# Tuning a helical minibinder against a Sphingobacterium protein

The surface this binder covers has two parts. One is a helix near the target's N-terminus, rich in isoleucine and leucine. The other is a patch of strands and loops where tyrosine, isoleucine and methionine side chains lie among acidic ones. The target is the Tat pathway signal sequence domain protein of Sphingobacterium spiritivorum, and the sequence used may be one domain of it.

Target sequence: MKNNSMRRSILKGILILTSGILLVSCQSSGRSESTKDSITNADSNPVPVTYSYQNNGDTIVLQLTNLEGKVTGELAYQIKEKDRNTGSIEGVLTDSLLLADYTFQSEGTTSVRQVAFKFKGDTVIEGYGDIEERDGKMVFKEPEKLHFIAEMPLVKK

The binder is a 65-residue minibinder with three helices. Helix 1 lies against the target's N-terminal helix, helix 2 meets the loops, and helix 3 spans both regions.

Starting design: DEEEELEEIISKFEELRRKKSKSASAFYELFSRMKERAETSELFRFFYNILKESFHIAIRIAQMQ

Predicted complex (target, then binder):
């Protein structure tokens, strides 16, 4: 059945979609040439593991090293048409949950924000929740009530 | 009716984005409503599949502020 109201709702939905997600610039084959960085893995311990999410020009990359539950690494967000957000993490992995401090540059200022990641096999799911400022750092108000949205995981590379 | 509910959700989502809301929970609640309704409504399923990545990115952006 054809409905004028449904067509208008669809049209409004498409128009409201956004100021933020404009044209699908389909093409994902970025031409990032190989940068020839040799990372020497001595006979030493941890080998960094990389997880990534990429869709429609948005990219999240998490690279981390776990040494007996102490985790360090790098976290980068590249949101289409927004500035790149990148920085380091340091935290603790307990029972598949990484709770870490993310230190990053924002508008010329260094900021620190708590982040959470839940590990499930070869995937990692970021946790979300309301935050508050404490001692100059943004931390989760209720870290026991984080939401982990499994539909957009970072996948091990 | 379904169309009014959908317009309300989309309008609230755009308002949160325009205000640059720092509440990841507010975005997540709208996302959760879309996801649940998409299980039983073709209208919601259509828009959920178009909008779900926008919700995730908006949640992430809110978290970063």
């Amino acid at each position: 059945m054809k409905n004028n109201s449904m067509r208008r709702s669809i049209l409004k939905g498409i128009l409201i979609l956004t100021s933020g997600i404009l044209l699908v610039s389909c093409q994902s084959s970025g031409r990032s040439e190989s940068t020839k960085d040799s990372i020497t893995n001595a006979d030493s311990n941890p080998v960094p593991v990389t997880y990534s999410y990429q869709n429609n020009g948005d990219t999240i990359v998490l690279q981390l090293t776990n040494l007996e539950g102490k985790v360090t690494g790098e976290l980068a967000y590249q949101i289409k048409e927004k500035d790149r957000n990148t920085g380091s993490i340091e935290g603790v992995l307990t029972d598949s949950l990484l709770l870490a401090d993310y230190t990053f540059q924002s508008e010329g200022t260094t900021s620190v924000r708590q982040v959470a990641f839940k590990f499930k096999g070869d995937t990692v799911i970021e946790g979300y929740g309301d935050i508050e400022e404490r001692d100059g750092k943004m931390v989760f108000k209720e870290p026991e009530k984080l939401h982990f949205i499994a539909e957009m995981p970072l996948v091990k590379k | 009716d379904e169309e009014e509910e959908l317009e309300e959700i989309i309008s609230k989502f755009e308002e949160l984005r325009r205000k640059k809301s720092k509440s990841a929970s507010a975005f997540y609640e709208l996302f959760s409503r879309m996801k649940e309704r998409a299980e039983t409504s073709e209208l919601f399923r259509f828009f959920y599949n178009i909008l779900k990545e926008s919700f995730h990115i908006a949640i992430r952006i809110a978290q970063m502020q």

All structures and outcomes here are computed, not measured: each complex is predicted and then scored at its interface. Every mutant is built on, and compared with, the best design so far, called the working design. Edits always refer to the binder, and target residues are identified as such.

1. E53R + I59R gives a poorer predicted binder than the start. Both positions are on helix 3, where Glu53 hydrogen-bonds to target Asn55 and rests against target Met152, while Ile59 lies on target Tyr128. The mutant cannot be placed reliably, so its contacts are unknown. Reversing one charge and adding another at a nonpolar contact could each be costly. The start remains the working design.

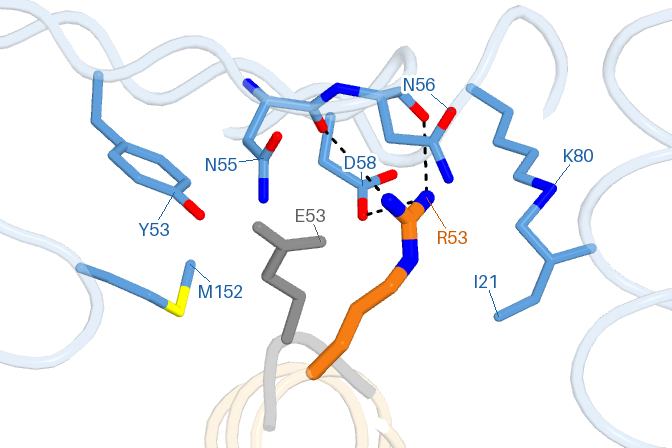
E53R near target Asn55, Asp58 and Met152, with the old side chain in gray, the new one in orange and target residues in blue. Dashes in these pictures mark polar contacts in a single prediction; the discussion ignores those that don't recur across predictions.

2. With E14Y + I59K, predicted affinity falls. In the working design, Glu14 of helix 1 leans on target Ile16, and Ile59 covers target Tyr128. No dependable arrangement emerges for the mutant. A positive charge at position 59 has now accompanied two losses, which suggests that the tyrosine ring prefers a nonpolar neighbor there, though neither mutant tests this alone.

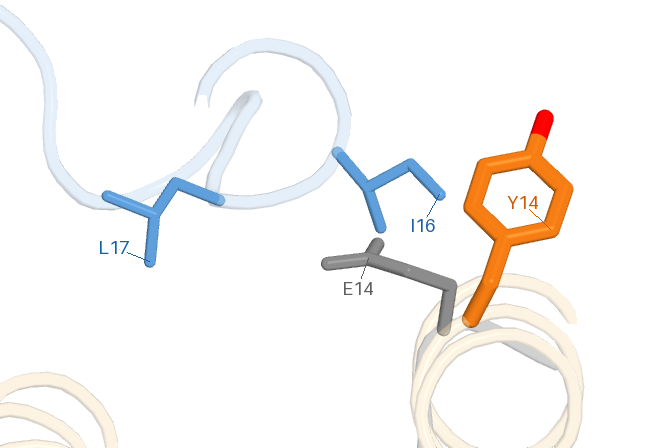
E14Y beside target Ile16 and Leu17, with the mutant laid onto the working design's pose.

3. F47I + R60A is predicted to be neutral. On helix 3, Phe47 sits against target Ile10 and Gly13, whereas the smaller Ile47 only grazes target Ile14. Arg60 hydrogen-bonds to target Tyr77 and forms a salt bridge with target Glu126; Ala60 keeps only the contact with target Tyr128. Arg60 also lies close to target Arg113, so relief of charge repulsion may offset the losses, as may a new contact between binder Ile57 and target Met152. Neither edit is kept.

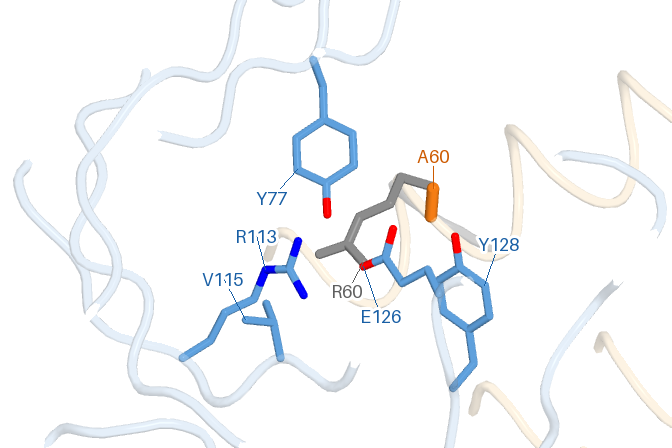
R60A among target Tyr77, Arg113, Glu126 and Tyr128.

4. H56R + Q63M is inferior by the score. His56 of helix 3 fits against target Ile149 and Met152. Two turns along, Gln63 lies on target Tyr128 and hydrogen-bonds to the backbone of target Gly129. The mutant's placement is uncertain, but methionine cannot donate that bond and arginine brings a charge to a nonpolar spot, so either may contribute. The working design stands.

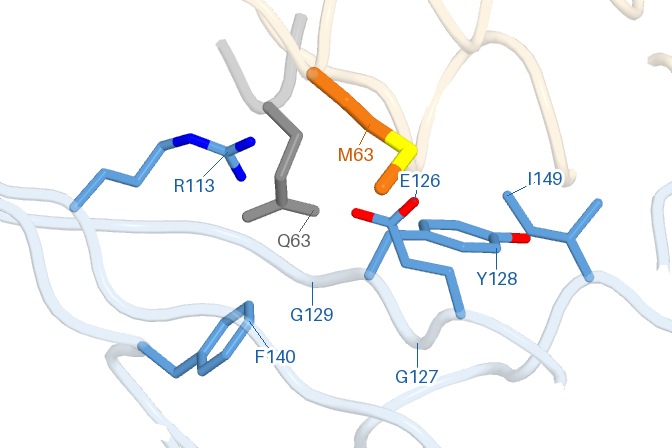
Q63M near target Arg113, Tyr128 and Gly129.

5. S25N + F31Y makes a far better predicted binder. On helix 2, Ser25 offers just a hydrogen bond to target Asp130. The longer Asn25 bonds to that aspartate through both side chain and backbone, bonds to target His147, and nestles against target Gly129. Tyr31 preserves the ring contact with target Ile149 and adds a hydrogen bond to target Glu151. Binder Ser23 and the backbone of Ala24 also gain bonds to target Asp130, although Ile57 loses contacts. Both edits plausibly help by offering donors to acidic groups, and their shares cannot be separated. This becomes the working design.

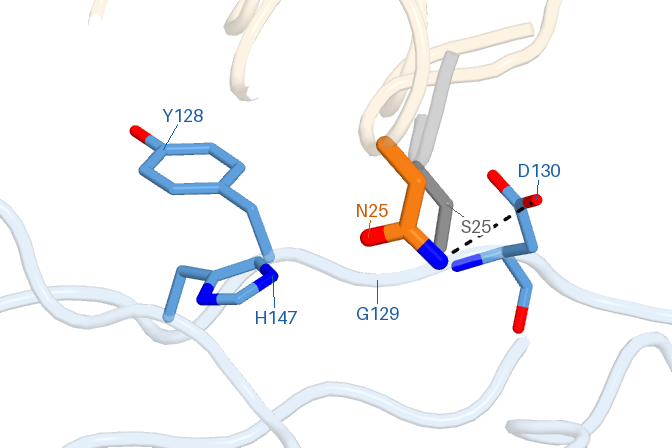
S25N beside target Gly129, Asp130 and His147.

6. Predicted affinity falls sharply with S23N + N25S + H56L. In the loop before helix 2, Asn23 loses the serine's hydrogen bond to target Asp130. Ser25 retains a bond to that aspartate but none to target His147, and the backbone bonds from binder positions 24 and 25 disappear. Leu56 touches the same target residues as the histidine did, so the thinned network around the aspartate is the likelier cause. The edits are dropped.

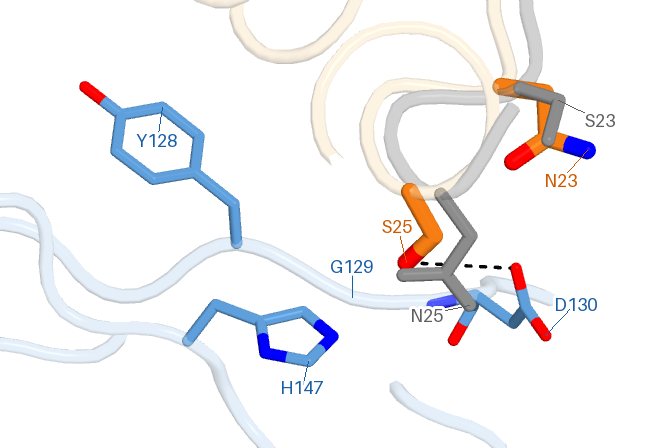
N25S and S23N near target Gly129, Asp130 and His147.

7. E7K + Q63E is predicted to be strongly deleterious and is set aside. Glu7 of helix 1 hydrogen-bonds to target Ser9 in the working design, and Gln63 to the backbone of target Gly129. The mutant has no trustworthy bound model. Glutamate matches glutamine's shape but lacks its donor group and could be repelled by nearby target Glu126; the charge reversal at position 7 may also matter.

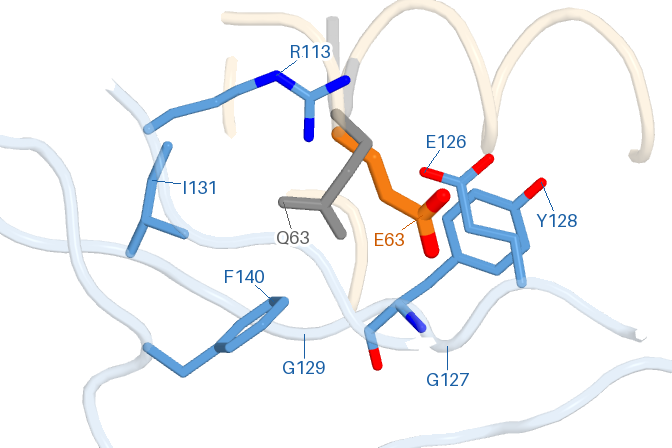
Q63E near target Glu126, Tyr128 and Gly129, with the mutant superimposed on the working design's pose.

8. E3Y + N25K yields a much poorer predicted binder. Glu3, at the start of helix 1, touches target Met6, while Asn25 links target Asp130 and His147. Where the new side chains settle is unresolved. Lysine might seem a natural partner for aspartate, but it is probably too long to reproduce the compact amide's bonds. The tyrosine's part is unknown, and neither edit is retained.

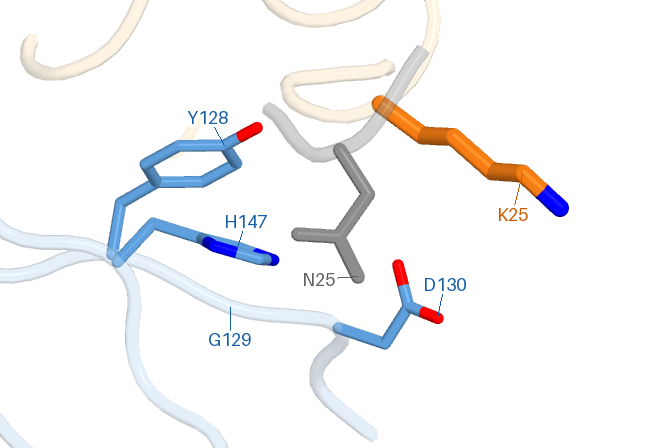
N25K beside target Tyr128, Asp130 and His147.

9. With A24V + H56W, predicted affinity rises. Val24 on helix 2 keeps alanine's contact with target Gly129 and its backbone bond to target Asp130, and also reaches target Tyr128. Trp56 presents a larger ring to the histidine's partners, target Ile149, Glu151 and Met152. Added nonpolar burial at either site may explain the gain, which comes even though binder Ser23 and Tyr31 lose their hydrogen bonds. Both edits enter the working design.

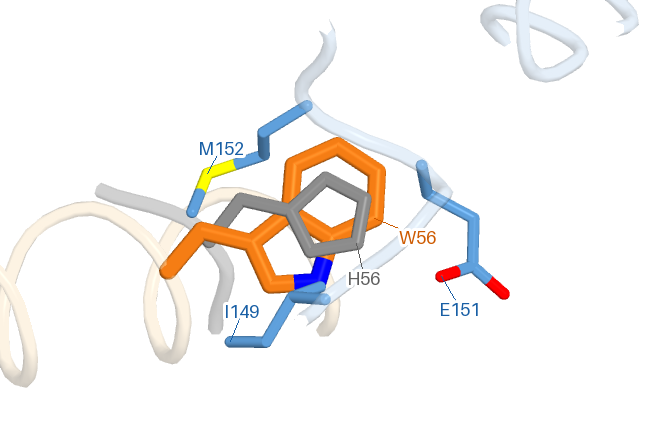
H56W against target Ile149, Glu151 and Met152.

10. E7V + K35Y + Q63H is far inferior by the score. Lys35 of helix 2 gives up its salt bridge with target Glu151, and neither Tyr35 nor Val7 finds a lasting contact. His63 trades the bond to target Gly129 for bonds to target Tyr77, Glu126 and Arg113, and the binder shifts on the surface. A well-connected new residue evidently does not guarantee a better interface overall. The lost salt bridge or the shift may be responsible, and the mutant is discarded.

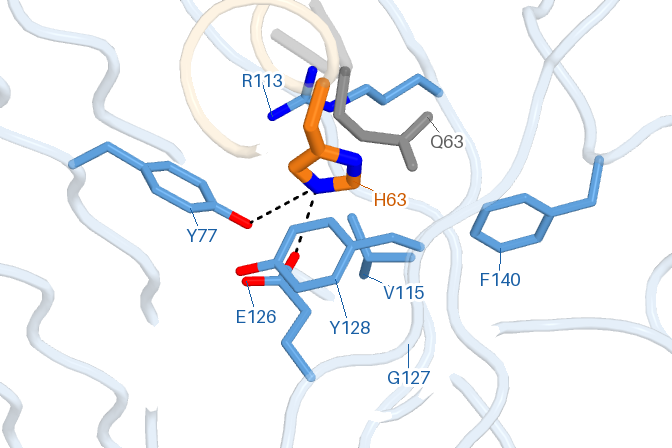
Q63H among target Tyr77, Arg113, Glu126 and Tyr128.

11. Y48K + L51Y + E53N sends predicted affinity steeply down. Along helix 3, Tyr48 brushes target Glu151 and Leu51 rests on target Ile16, but neither replacement holds a steady contact. Asn53 keeps the hydrogen bond to target Asn55 and loses the one to target Asn56. The binder again moves, perhaps because tyrosine fits the target's aliphatic helix less well than leucine does. The working design is unchanged.

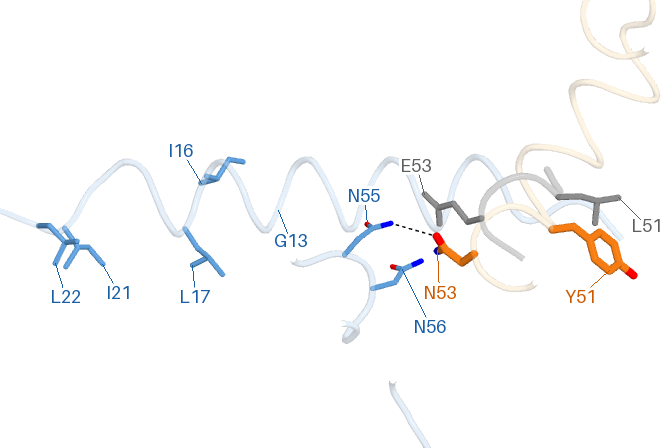
E53N and L51Y with target Ile16, Leu17, Asn55 and Asn56.

12. Y28S + Y31I + I61W is a far poorer predicted binder and is not kept. On helix 2, Tyr28 covers target His147 and Ile149, and Tyr31 shares that isoleucine. Ile61 of helix 3 only skims target Ile79. The mutant's binding mode is uncertain. Removing both rings probably strips the cover from this target loop, though the bulky tryptophan could also interfere.

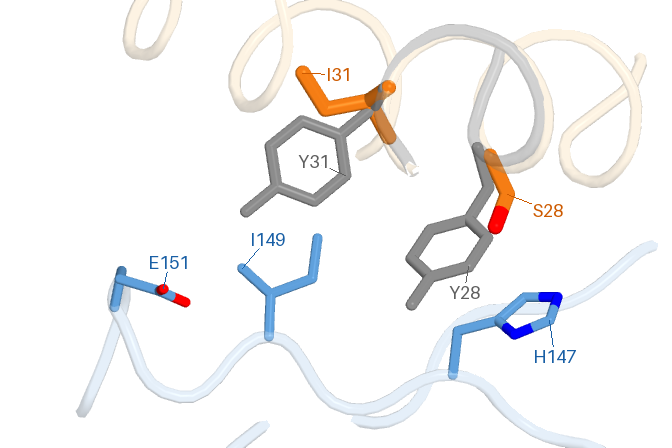
Y28S and Y31I near target His147, Ile149 and Glu151, with the mutant overlaid on the working design's pose.

13. For I10Q + Q63L, the prediction is strongly deleterious. Binder Ile10, on helix 1, lightly touches target Ser9, Lys12, Gly13 and Ile16, while Gln63 still bonds to target Gly129. No reliable complex is obtained, and the edits are rejected. Methionine, glutamate, histidine and leucine at position 63 have all appeared in poorer mutants, which points to a need for the glutamine amide, although each came with other edits.

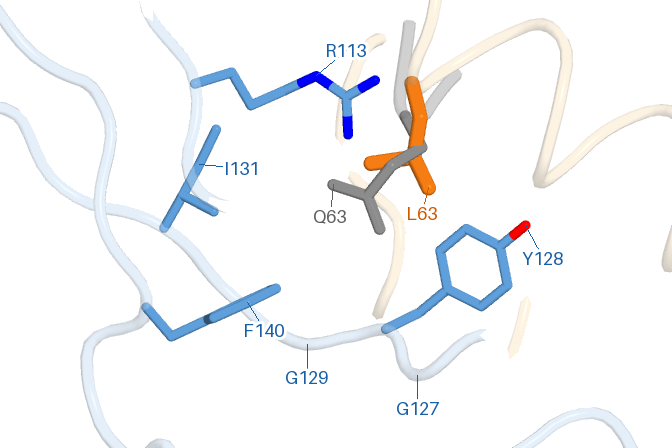
Q63L near target Tyr128, Gly129 and Ile131.

14. E14V + R17Q leaves predicted affinity about the same. Val14 rests on target Ile16 just as Glu14 does, and Gln17 loses only the arginine's faint contacts with target Ile16 and Ser19. This stretch of helix 1 seems to depend little on these charges. The working design keeps its original residues.

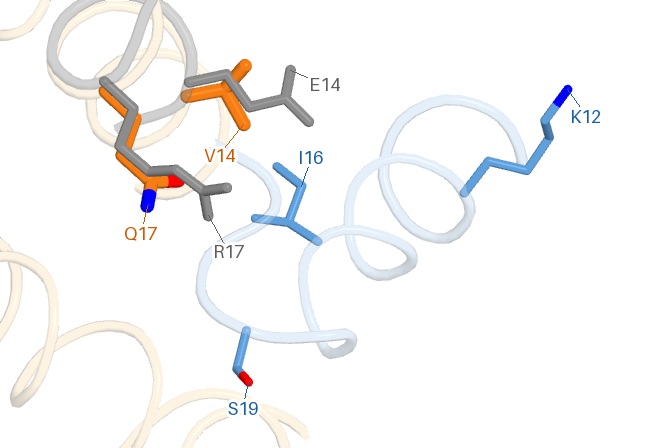
E14V and R17Q alongside target Lys12, Ile16 and Ser19.

15. By the score, S23Y + V24K + I61Q is greatly inferior. In the working design, Ser23 and Ile61 make only glancing contact with target Asp130 and Ile79 respectively, whereas Val24 is tucked against target Tyr128 and Gly129. The mutant cannot be positioned with confidence. Large side chains at 23 and 24 may crowd the target loop, and glutamine makes position 61 more polar. None is carried forward.

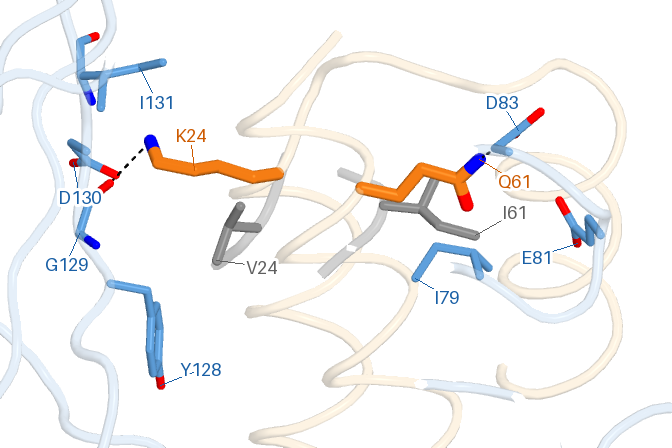
V24K and I61Q with target Ile79, Tyr128, Gly129 and Asp130.

16. E7L + W56H + I57M is predicted to be beneficial. Glu7 has only marginal contact with target Ser5 and Ser9, whereas Leu7 lies against target Lys12. On helix 3, flexible Met57 settles onto target Asp58 and Ile79, which Ile57 hardly reaches. The restored His56 keeps target Glu151 and Met152 but lets go of target Ile149. Binder Ile10 gains packing with target Ile16, as do binder Phe47 and Leu51 with target Leu17, while Glu53 loses its bond to target Asn55. Closer nonpolar packing is a plausible cause, with no single edit isolated. All three are kept.

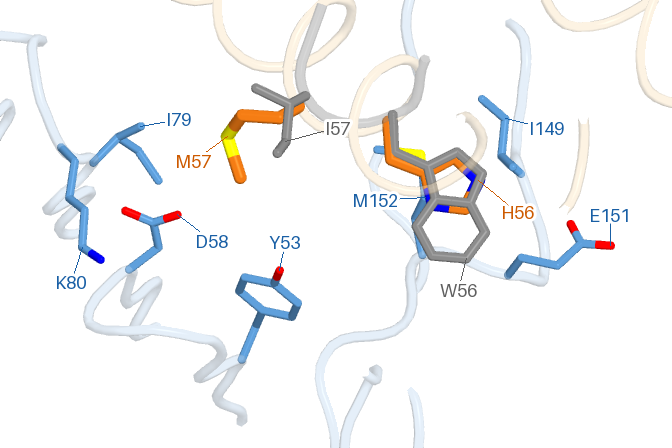
W56H and I57M among target Asp58, Ile79, Ile149, Glu151 and Met152.

Mutant 16 is the best design overall and a far better predicted binder than the start, with a confidently modelled interface. It differs from the start by E7L + A24V + S25N + F31Y + I57M.

Final design: DEEEELLEIISKFEELRRKKSKSVNAFYELYSRMKERAETSELFRFFYNILKESFHMAIRIAQMQ

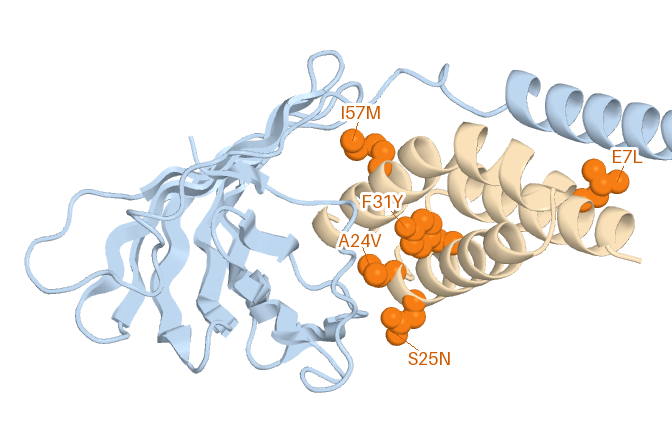
The final complex, with the target in pale blue, the binder in pale orange and side chains that differ from the start as orange spheres.

The predictions favor a binder that grips the target loop from Tyr128 to Asp130 with neutral amides and modest nonpolar side chains. Binder Asn25 and Gln63 supply hydrogen bonds, while Val24 and Ile59 flank the target tyrosine. Nearby, they favor aromatic rings at binder positions 28 and 31 over target Ile149, a lysine at 35 opposite target Glu151, and histidine or tryptophan at 56 against target Met152.

Elsewhere the preferred contacts are mostly hydrophobic: binder Leu7, Ile10, Phe47 and Leu51 along the target's N-terminal helix, and binder Met57, Ile61 and Met64 around target Ile79. Binder positions 14 and 17, and likewise 47 and 60, tolerate the paired edits E14V + R17Q and F47I + R60A without predicted gain.

Because every mutant combines edits, the cautions are inferences. The predictions argue against lysine or arginine at binder positions 24, 25, 56 and 59 despite the acidic residues nearby, against replacing Gln63 or shortening Asn25, and against removing the helix 2 rings or the leucine at 51.